Reading a nanobody interface, substitution by substitution

The target, a response regulator receiver protein from Methanofollis (possibly a single domain of it): MGHNVLVVDDDRVTLEMMDLILHRIGYEPLIPQSIPEALEIARKRRPDLILLDVQMAPVDGWGFLDALLEGRAGADIPVMLFTARHLLPEEYARYGRRVVGVLEKPISPLELKEALDGYFSEGSG

The starting binder, a nanobody of 114 residues: QVQLVESGGGLVQAGGSLRLSCAASGSTRYISISGWYRQAPGKQRELVAAINKGGEIAYADSVKGRFTLSRDNAKNTVYLQMNSLKPEDTAVYYCNVLAYGPYWGQGTQVTVSS

This is the structural model for those sequences.
């Protein structure tokens, strides 16, 4: 029985791959069909973690995070960034206390498992 | 996991300088961004400076021009050179990295006397 992990990414190939990988490594992925649906799932299903891509369009990951933080039901859900580019220091200054970690793409299934197992074991005592 | 060892804090007169060090060990290749926070008594912890993998740096407005962040990748160590120190800089300074999660040092006290 694994934690629920919402994946927010605008690339359907990435979403399909993450669905398979997260299941394989022992987690329960929540895969939205759109960014508005991702917000709805976050608020309604209350996942244990959101994996959030920064590089999305037309609303980037920061726009999604801003929307989540403005929503009363979703503001306390942990967000881990999952992104292909370096986090800018200005982004860290603005959002760093709201996110629980950063995973930079590409990442192997083993590395993803190590990261998520580490996160949940430290937080779940 | 990542372990952080901080050093360099202490007592200094206003106008003086200190250099803080934060040595990281463990799974350091996954560190995405490193930085320093500080927390004065009765205040919230605030970001002082941060550096990402690409070497881009940002500073809090209150320390721009006085503090310099640098990194030695071979030693997995980040340095904060603090010049022109003011009593308002008195705080516990914490090293922080973001990797698979946030990792924090134990904190080092900086006290600036008037």
């Amino acid at each position: 029985m694994g934690h629920n992990v919402l994946v927010v990414d605008d690339d359907r190939v990435t979403l399909e791959m993450m669905d398979l990988i997260l299941h394989r490594i022992g987690y329960e992925p929540l895969i939205p069909q759109s960014i508005p649906e991702a917000l709805e799932i976050a608020r309604k299903r209350r996942p244990d973690l959101i994996l959030l891509d920064v590089q999305m369009a037309p609303v980037d990951g920061w726009g999604f995070l801003d929307a989540l933080l403005e929503g009363r039901a979703g503001a306390d859900i942990p967000v881990m960034l999952f992104t292909a580019r370096h986090l800018l220091p200005e982004e860290y200054a603005r959002y760093g206390r709201r996110v629980v970690g950063v995973l930079e793409k590409p990442i192997s299934p083993l590395e993803l498992k190590e990261a998520l197992d580490g996160y949940f074991s430290e937080g779940s005592g | 996991q990542v372990q952080l060892v901080e050093s360099g804090g202490g007592l200094v007169q206003a106008g003086g300088s200190l250099r803080l060090s934060c040595a990281a060990s463990g799974s350091t290749r996954y560190i995405s961004i490193s930085g320093w926070y500080r927390q004065a008594p009765g205040k919230q912890r605030e970001l002082v400076a941060a550096i990402n993998k690409g070497g881009e740096i940002a500073y809090a407005d209150s320390v721009k021009g006085r503090f310099t962040l640098s990194r030695d990748n071979a030693k997995n160590t980040v340095y904060l050179q603090m010049n022109s120190l003011k009593p308002e800089d008195t705080a516990v300074y914490y090293c922080n990295v973001l990797a698979y999660g946030p990792y924090w040092g134990q904190g080092t006290q900086v006290t600036v006397s008037s």

The site takes in the target's H86–L88 loop, the helical residues from P89 to R97, the loop and strand from V99 to E104, and a helix bearing E111, A115 and E122. The nanobody meets it with all three CDR loops and part of its framework. Numbering is sequential along each chain and follows no antibody scheme. All structures and binding outcomes here come from a model, and none has been measured. Every substitution is in the binder, and each variant is built on and compared with the running best, which at first is the starting design.

1. What's the verdict on N52R/Y100L? Very unfavourable, with much weaker predicted binding. Beforehand, N52 in CDR2 hydrogen-bonds to the backbone of target L87, and Y100 in CDR3 rests against target A115. The variant cannot be placed reliably, so its contacts are unknown. A long arginine may fit poorly where a short amide reaches the backbone, but either substitution could be responsible.

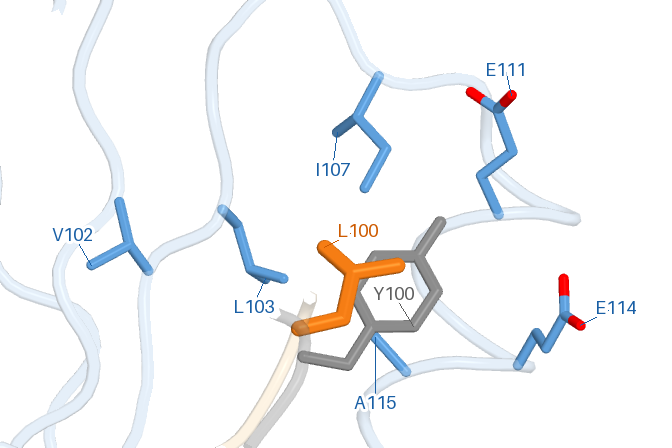
Y100L laid onto the earlier design's pose near target L103, E111 and A115, with the old side chain gray, the new one orange and target residues blue. Here and below, any dashes link polar atoms that lie close in one sampled model; a bond that most other predictions lack is treated as absent in the text.

2. How does I33D/L98N alter the way the binder recognises the target? Predicted recognition worsens sharply. I33 in CDR1 lies against target P89 and Y92, and L98 in CDR3 against target Y92, G101 and V102. No dependable pose emerges after the change. Both substitutions put polar groups on a largely nonpolar patch, where shedding water is probably costly.

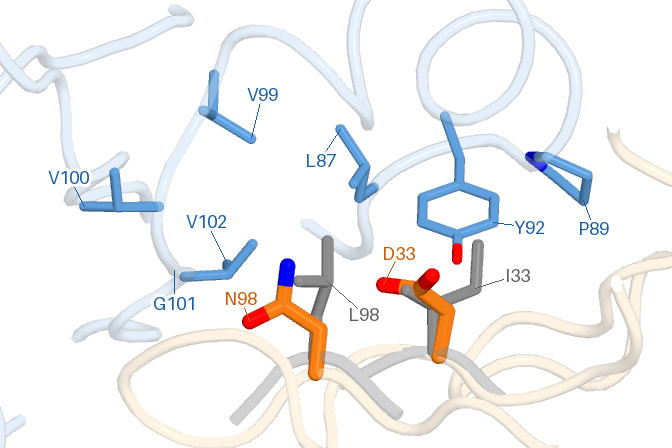
I33D/L98N laid onto the earlier design's pose, near target P89, Y92 and V102.

3. With K53S, would the binder hold the target more firmly? No, less firmly, the model predicts. K53 in CDR2 leans on target H86, whereas serine hydrogen-bonds to target H86 and E104. Elsewhere, binder I33 and A58 gain contacts, but binder L47 and A50 lose theirs with target Y92. The new bonds apparently fail to repay the lost packing.

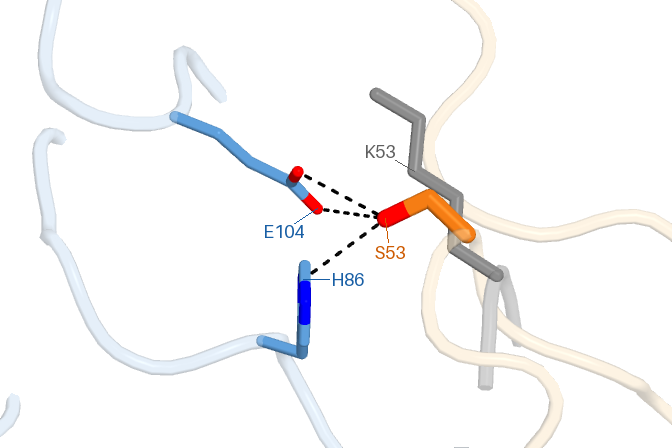
K53S beside target H86 and E104.

4. What does G54D do to the strength of the complex? It is predicted to strengthen it. The CDR2 glycine only grazes target H86, while aspartate both presses against that histidine and hydrogen-bonds to it. Binder K53 also gains contact with target E104. Adding a side chain seems to make use of an underused edge of the site, and G54D joins the running best.

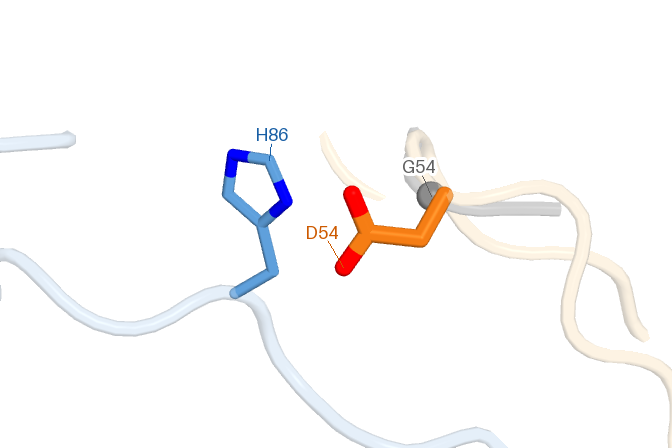
G54D beside target H86.

5. How should we judge E56K/Y100R? Favourably: predicted binding improves. Position 56 in CDR2 touches target P89 before and after, and arginine keeps the tyrosine's contacts, at this stage target L103 and A115. Binder L98 additionally reaches target V99. The added positive charge may suit a target with many acidic residues, but no new salt bridge appears and neither substitution is tested alone. Both are carried forward.

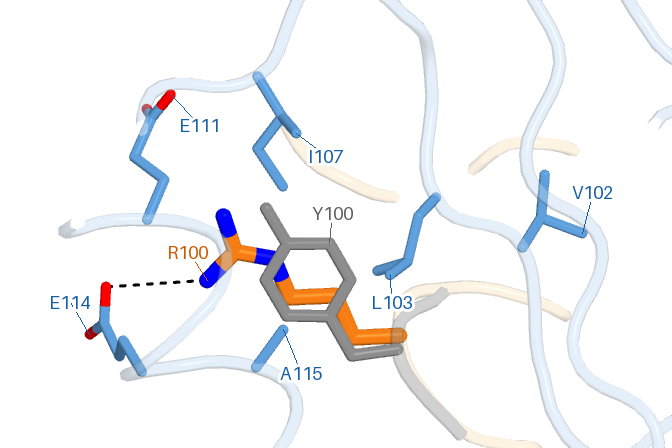
Y100R near target L103, E111, E114 and A115.

6. How does N52K/L98S affect recognition? It is predicted to become far worse. Binder N52 had been bonding to the backbone of target L87 and touching P89, while binder L98 covered target Y92, V99 and V102. The model finds no convincing placement for the variant. Serine is probably too small and polar to replace leucine, although the lysine may also do harm.

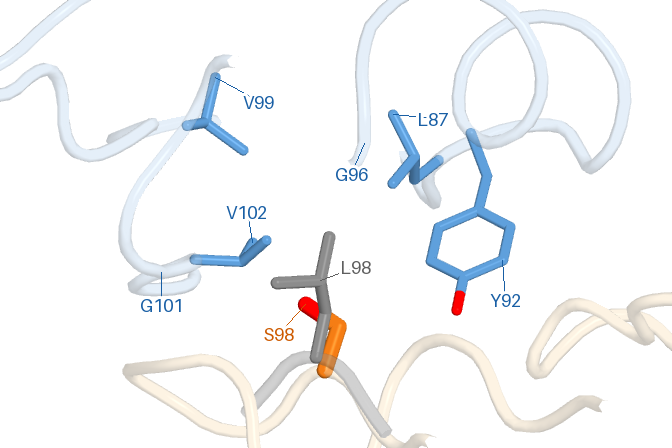
L98S laid onto the earlier design's pose, among target Y92, V99 and V102.

7. Would I57W/L98Q give a firmer hold? No, the predicted hold is much looser. Position 57 in CDR2 only skims the target with either side chain. Glutamine at 98 still meets target Y92 and V102 but loses V99. Binder I33 trades target P89 for L87, and binder S32 and Y37 lose contacts with target V102 and Y92 respectively. Despite a new backbone bond from binder R100 to target V102, a polar amide seems to unsettle the central packing.

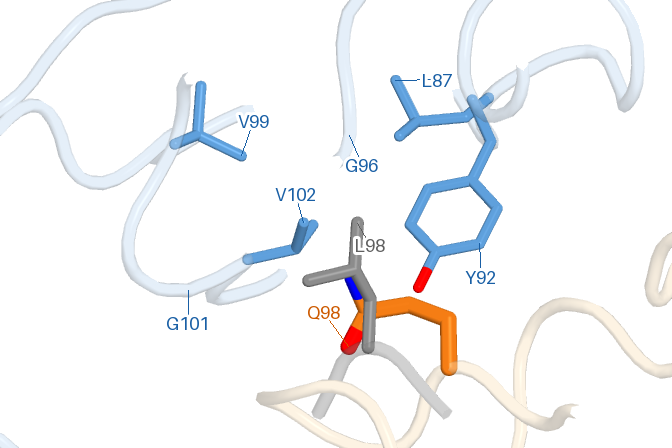
L98Q among target Y92, V99 and V102.

8. What does S34T/A58K do to the complex? It strengthens it in the model. Position 34 in CDR1 has no lasting contact with the target as serine or threonine. In CDR2, alanine 58 touches only target P89, whereas lysine extends along P89, E90 and A93. That wider reach could help, but so could an indirect effect of threonine on the binder's shape. The running best takes both.

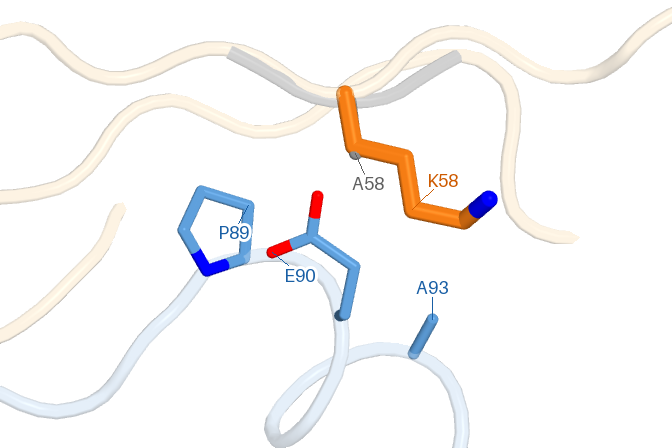
A58K alongside target P89, E90 and A93.

9. What's the verdict on N52Y/L98I? Strongly unfavourable, with far weaker binding expected. The variant has no trustworthy pose, so we cannot tell what becomes of N52's bond to target L87 or L98's packing on target Y92, V99 and V102. Isoleucine is as nonpolar as leucine but branches closer to the backbone. Its shape may matter, or the bulky tyrosine may explain the whole loss.

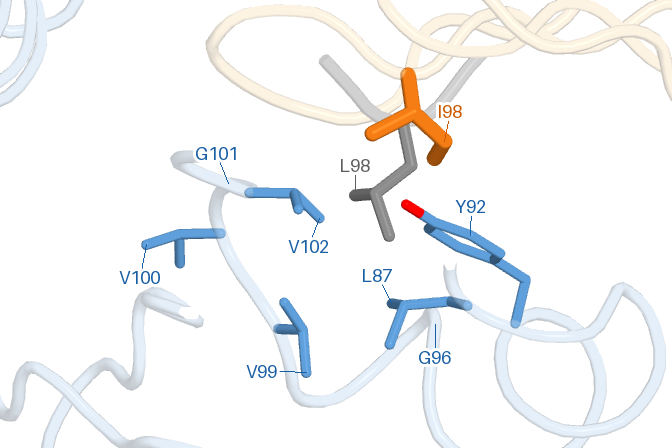
L98I with target Y92, V99 and V102.

10. How does K56L/A99W change recognition? Predicted recognition worsens. Leucine at 56 keeps the contact with target P89. In CDR3, A99 had a backbone-to-backbone hydrogen bond with target V102, but tryptophan lacks it and only brushes target V100, G101 and A115. Binder R100 also leaves target A115, although binder R29 gains a salt bridge with target E111. The large ring plausibly disturbs the backbone pairing, though the two substitutions are not separated.

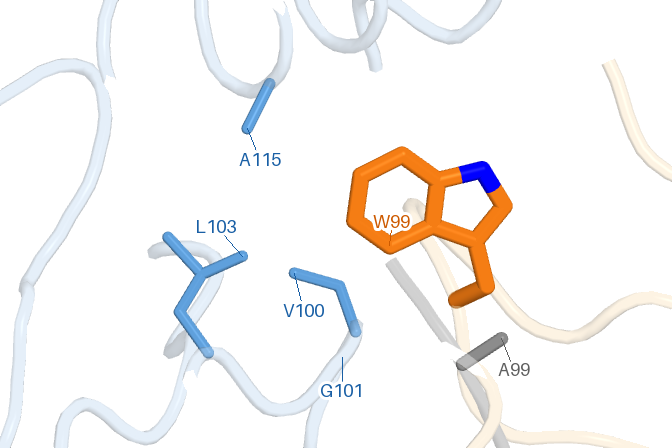
A99W near target V100, G101, L103 and A115.

11. Would the binder grip more firmly with S32L? No, less firmly, according to the prediction. S32 in CDR1 sits against target V102, and leucine touches both V102 and E104. The contacts do not clearly explain the loss. One possibility is that a larger nonpolar side chain crowds the glutamate and shields it from water.

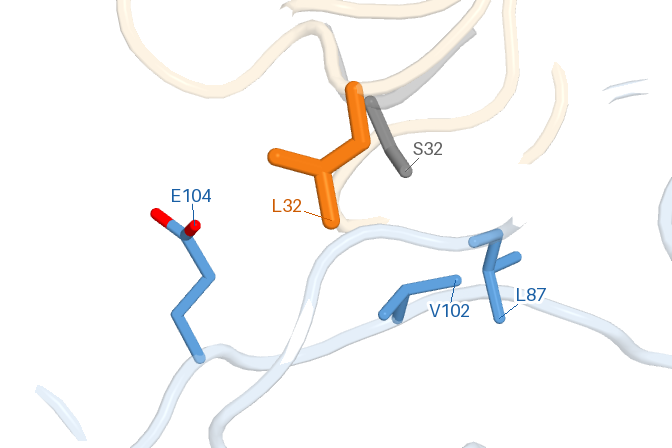
S32L near target L87, V102 and E104.

12. What does D54H/P102F do to the strength of the complex? Nothing notable is predicted. Histidine at 54 preserves both the hydrogen bond and the packing with target H86. In CDR3, proline 102 rests on target V100, while phenylalanine lies against target G96 and R97 and forms a backbone bond with V100. Binder S32 loses target V102, and binder I33 shifts from target P89 to L87. Gains and losses may cancel, and the running best stays as it is.

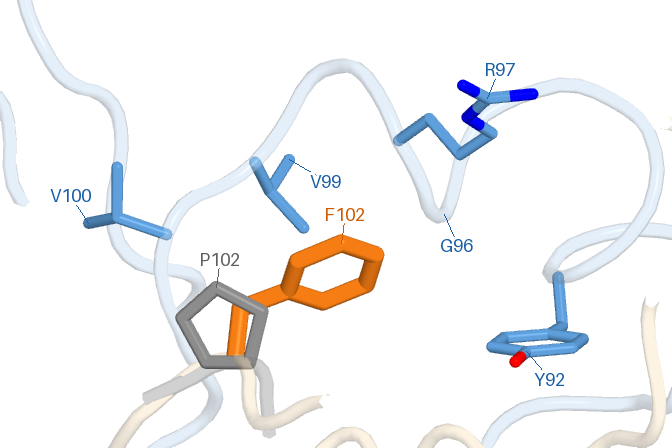
P102F beside target G96, R97 and V100.

13. How does P102N fare? Favourably, with better predicted binding. Asparagine keeps proline's packing on target V100, adds a backbone-to-backbone bond with it, and hydrogen-bonds to the backbone of target G96 and V99. Unlike proline, it has a backbone NH to offer. Phenylalanine has one too, so asparagine's advantage probably also involves its small amide side chain. P102N enters the running best.

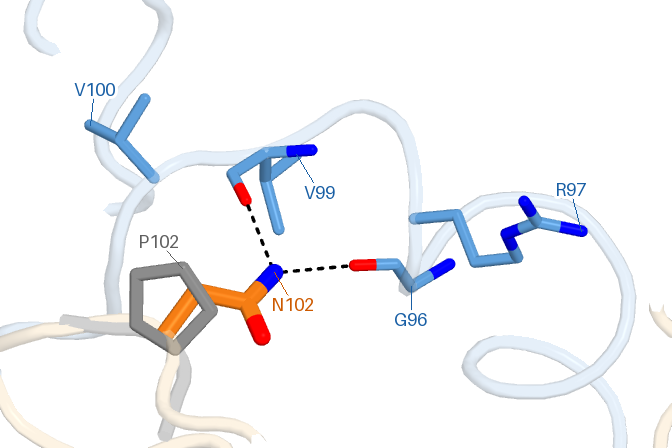
P102N beside target G96, V99 and V100.

14. How does D54P/K56D alter recognition? Predicted recognition is essentially unchanged. Proline at 54 gives up the hydrogen bond to target H86 but still rests against it, and aspartate at 56 touches target P89 as lysine did. Neither that bond nor a positive charge at 56 appears essential. The variant is not kept.

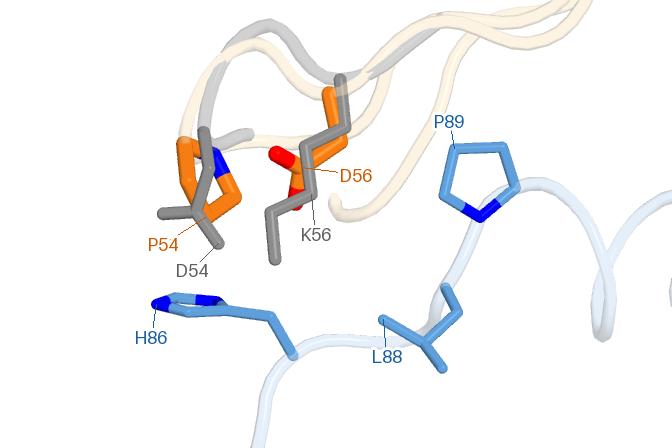
D54P/K56D near target H86, L88 and P89.

15. Would L98P make the binder hold on more firmly? No, much less firmly in the model. Leucine spans target Y92, V99, G101 and V102, while proline retains only Y92 and V102. Here the substitution stands alone, so the loss can be assigned to position 98. Proline's shorter reach and constrained backbone probably both count, particularly next to binder A99 and its backbone pairing.

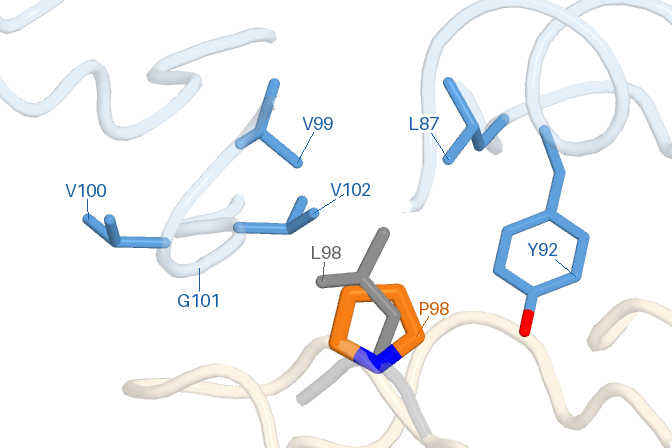
L98P among target Y92, V99, G101 and V102.

16. What does D54Q/I57W do to the complex? Its predicted strength hardly moves. Glutamine touches target H86 without aspartate's hydrogen bond, and tryptophan, like isoleucine, merely grazes target P89. Binder Y103 gains a hydrogen bond to target E122, while binder N52 loses contact with P89. The variant is not adopted, but its tolerance of I57W points to L98Q as the likelier cause of the loss in variant 7.

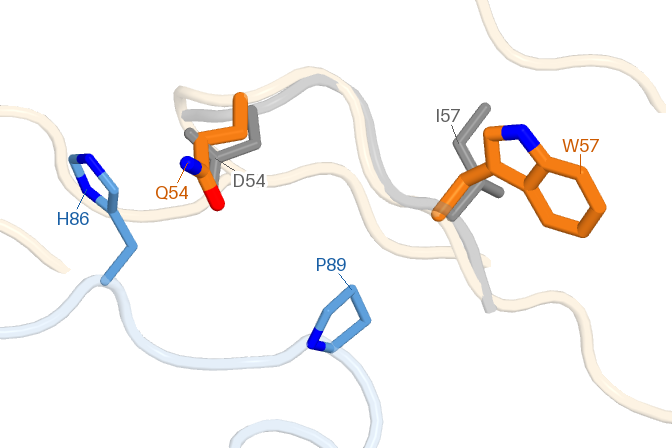
D54Q/I57W near target H86 and P89.

17. What's the verdict on K58V? Neutral, with predicted binding about the same. Valine keeps the contact with target P89 and gives up those with E90 and A93. Lysine's charge and long reach therefore seem dispensable, which cautions against crediting them for the gain in variant 8. Lysine stays in the running best.

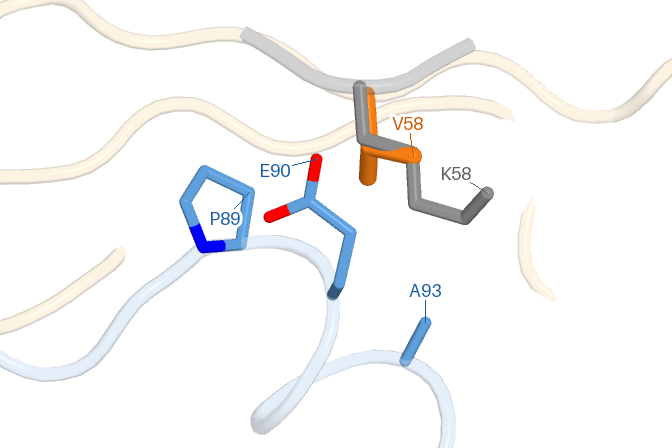
K58V alongside target P89, E90 and A93.

18. How does G101N/N102Y alter the binder's recognition of the target? It is predicted to worsen. In CDR3, glycine 101 has only glancing contact with target V100 and G101, whereas asparagine hydrogen-bonds to target E122. Tyrosine at 102 keeps a bond to the backbone of target G96 and lies against G96 and R97, but loses the bonds to V99 and V100. Those losses probably outweigh the new bond, though giving up glycine's flexibility may contribute.

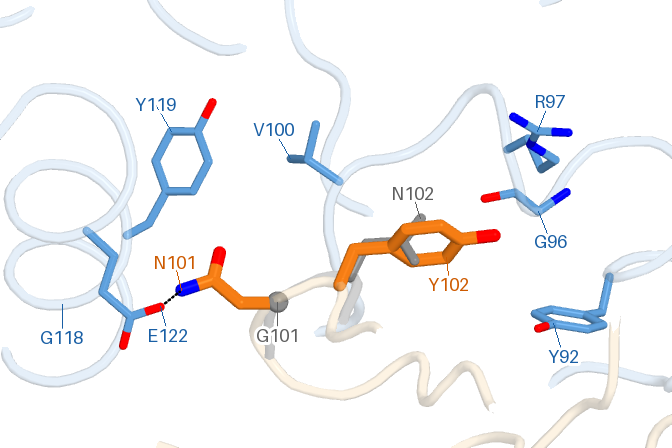
G101N/N102Y near target G96, R97, V100 and E122.

The best design overall is variant 13, which carries S34T/G54D/E56K/A58K/Y100R/P102N. Its predicted binding is far better than the starting design's, and its interface is modelled with confidence.

Its sequence: QVQLVESGGGLVQAGGSLRLSCAASGSTRYISITGWYRQAPGKQRELVAAINKDGKIKYADSVKGRFTLSRDNAKNTVYLQMNSLKPEDTAVYYCNVLARGNYWGQGTQVTVSS

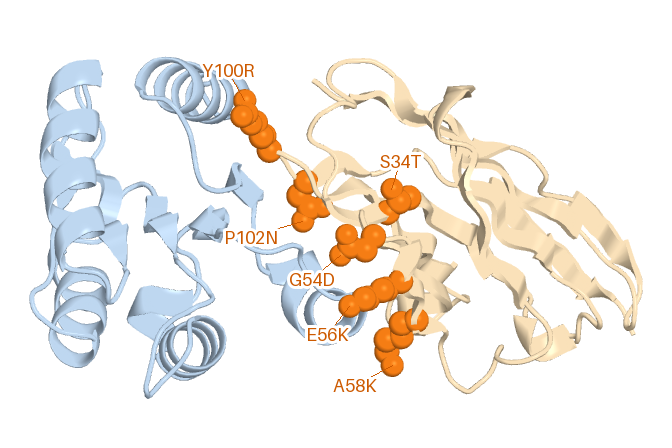
The whole final complex, with the target pale blue, the binder pale orange and the side chains that differ from the start shown as orange spheres.

So what does this target want from a binder? The predictions favour nonpolar packing around target Y92, supplied by binder I33, Y37, L47, A50 and L98, with a hydrogen bond from binder N96. Leucine at 98 has the strongest support: proline alone causes a large predicted loss, as does every paired change that removes the leucine.

Beside that patch, the predictions favour hydrogen bonds to the target's backbone. These come from a small A99 pairing with target V102, an asparagine at 102 engaging target G96, V99 and V100, and N52 reaching target L87. Every variant with a larger residue at 52 fares badly, although none changes that position alone.

At the edge, the model prefers serine to leucine at 32, and lysine to serine at 53, where the final design makes a salt bridge with target E104. Position 54 seems to benefit from a side chain that touches target H86, with several kinds serving. Positions 56 to 58 look permissive, and arginine at 100 is supported only together with E56K. The predictions argue against polar groups in the central nonpolar patch, bulk that disturbs the backbone pairing, and trading established packing for extra hydrogen bonds at the rim.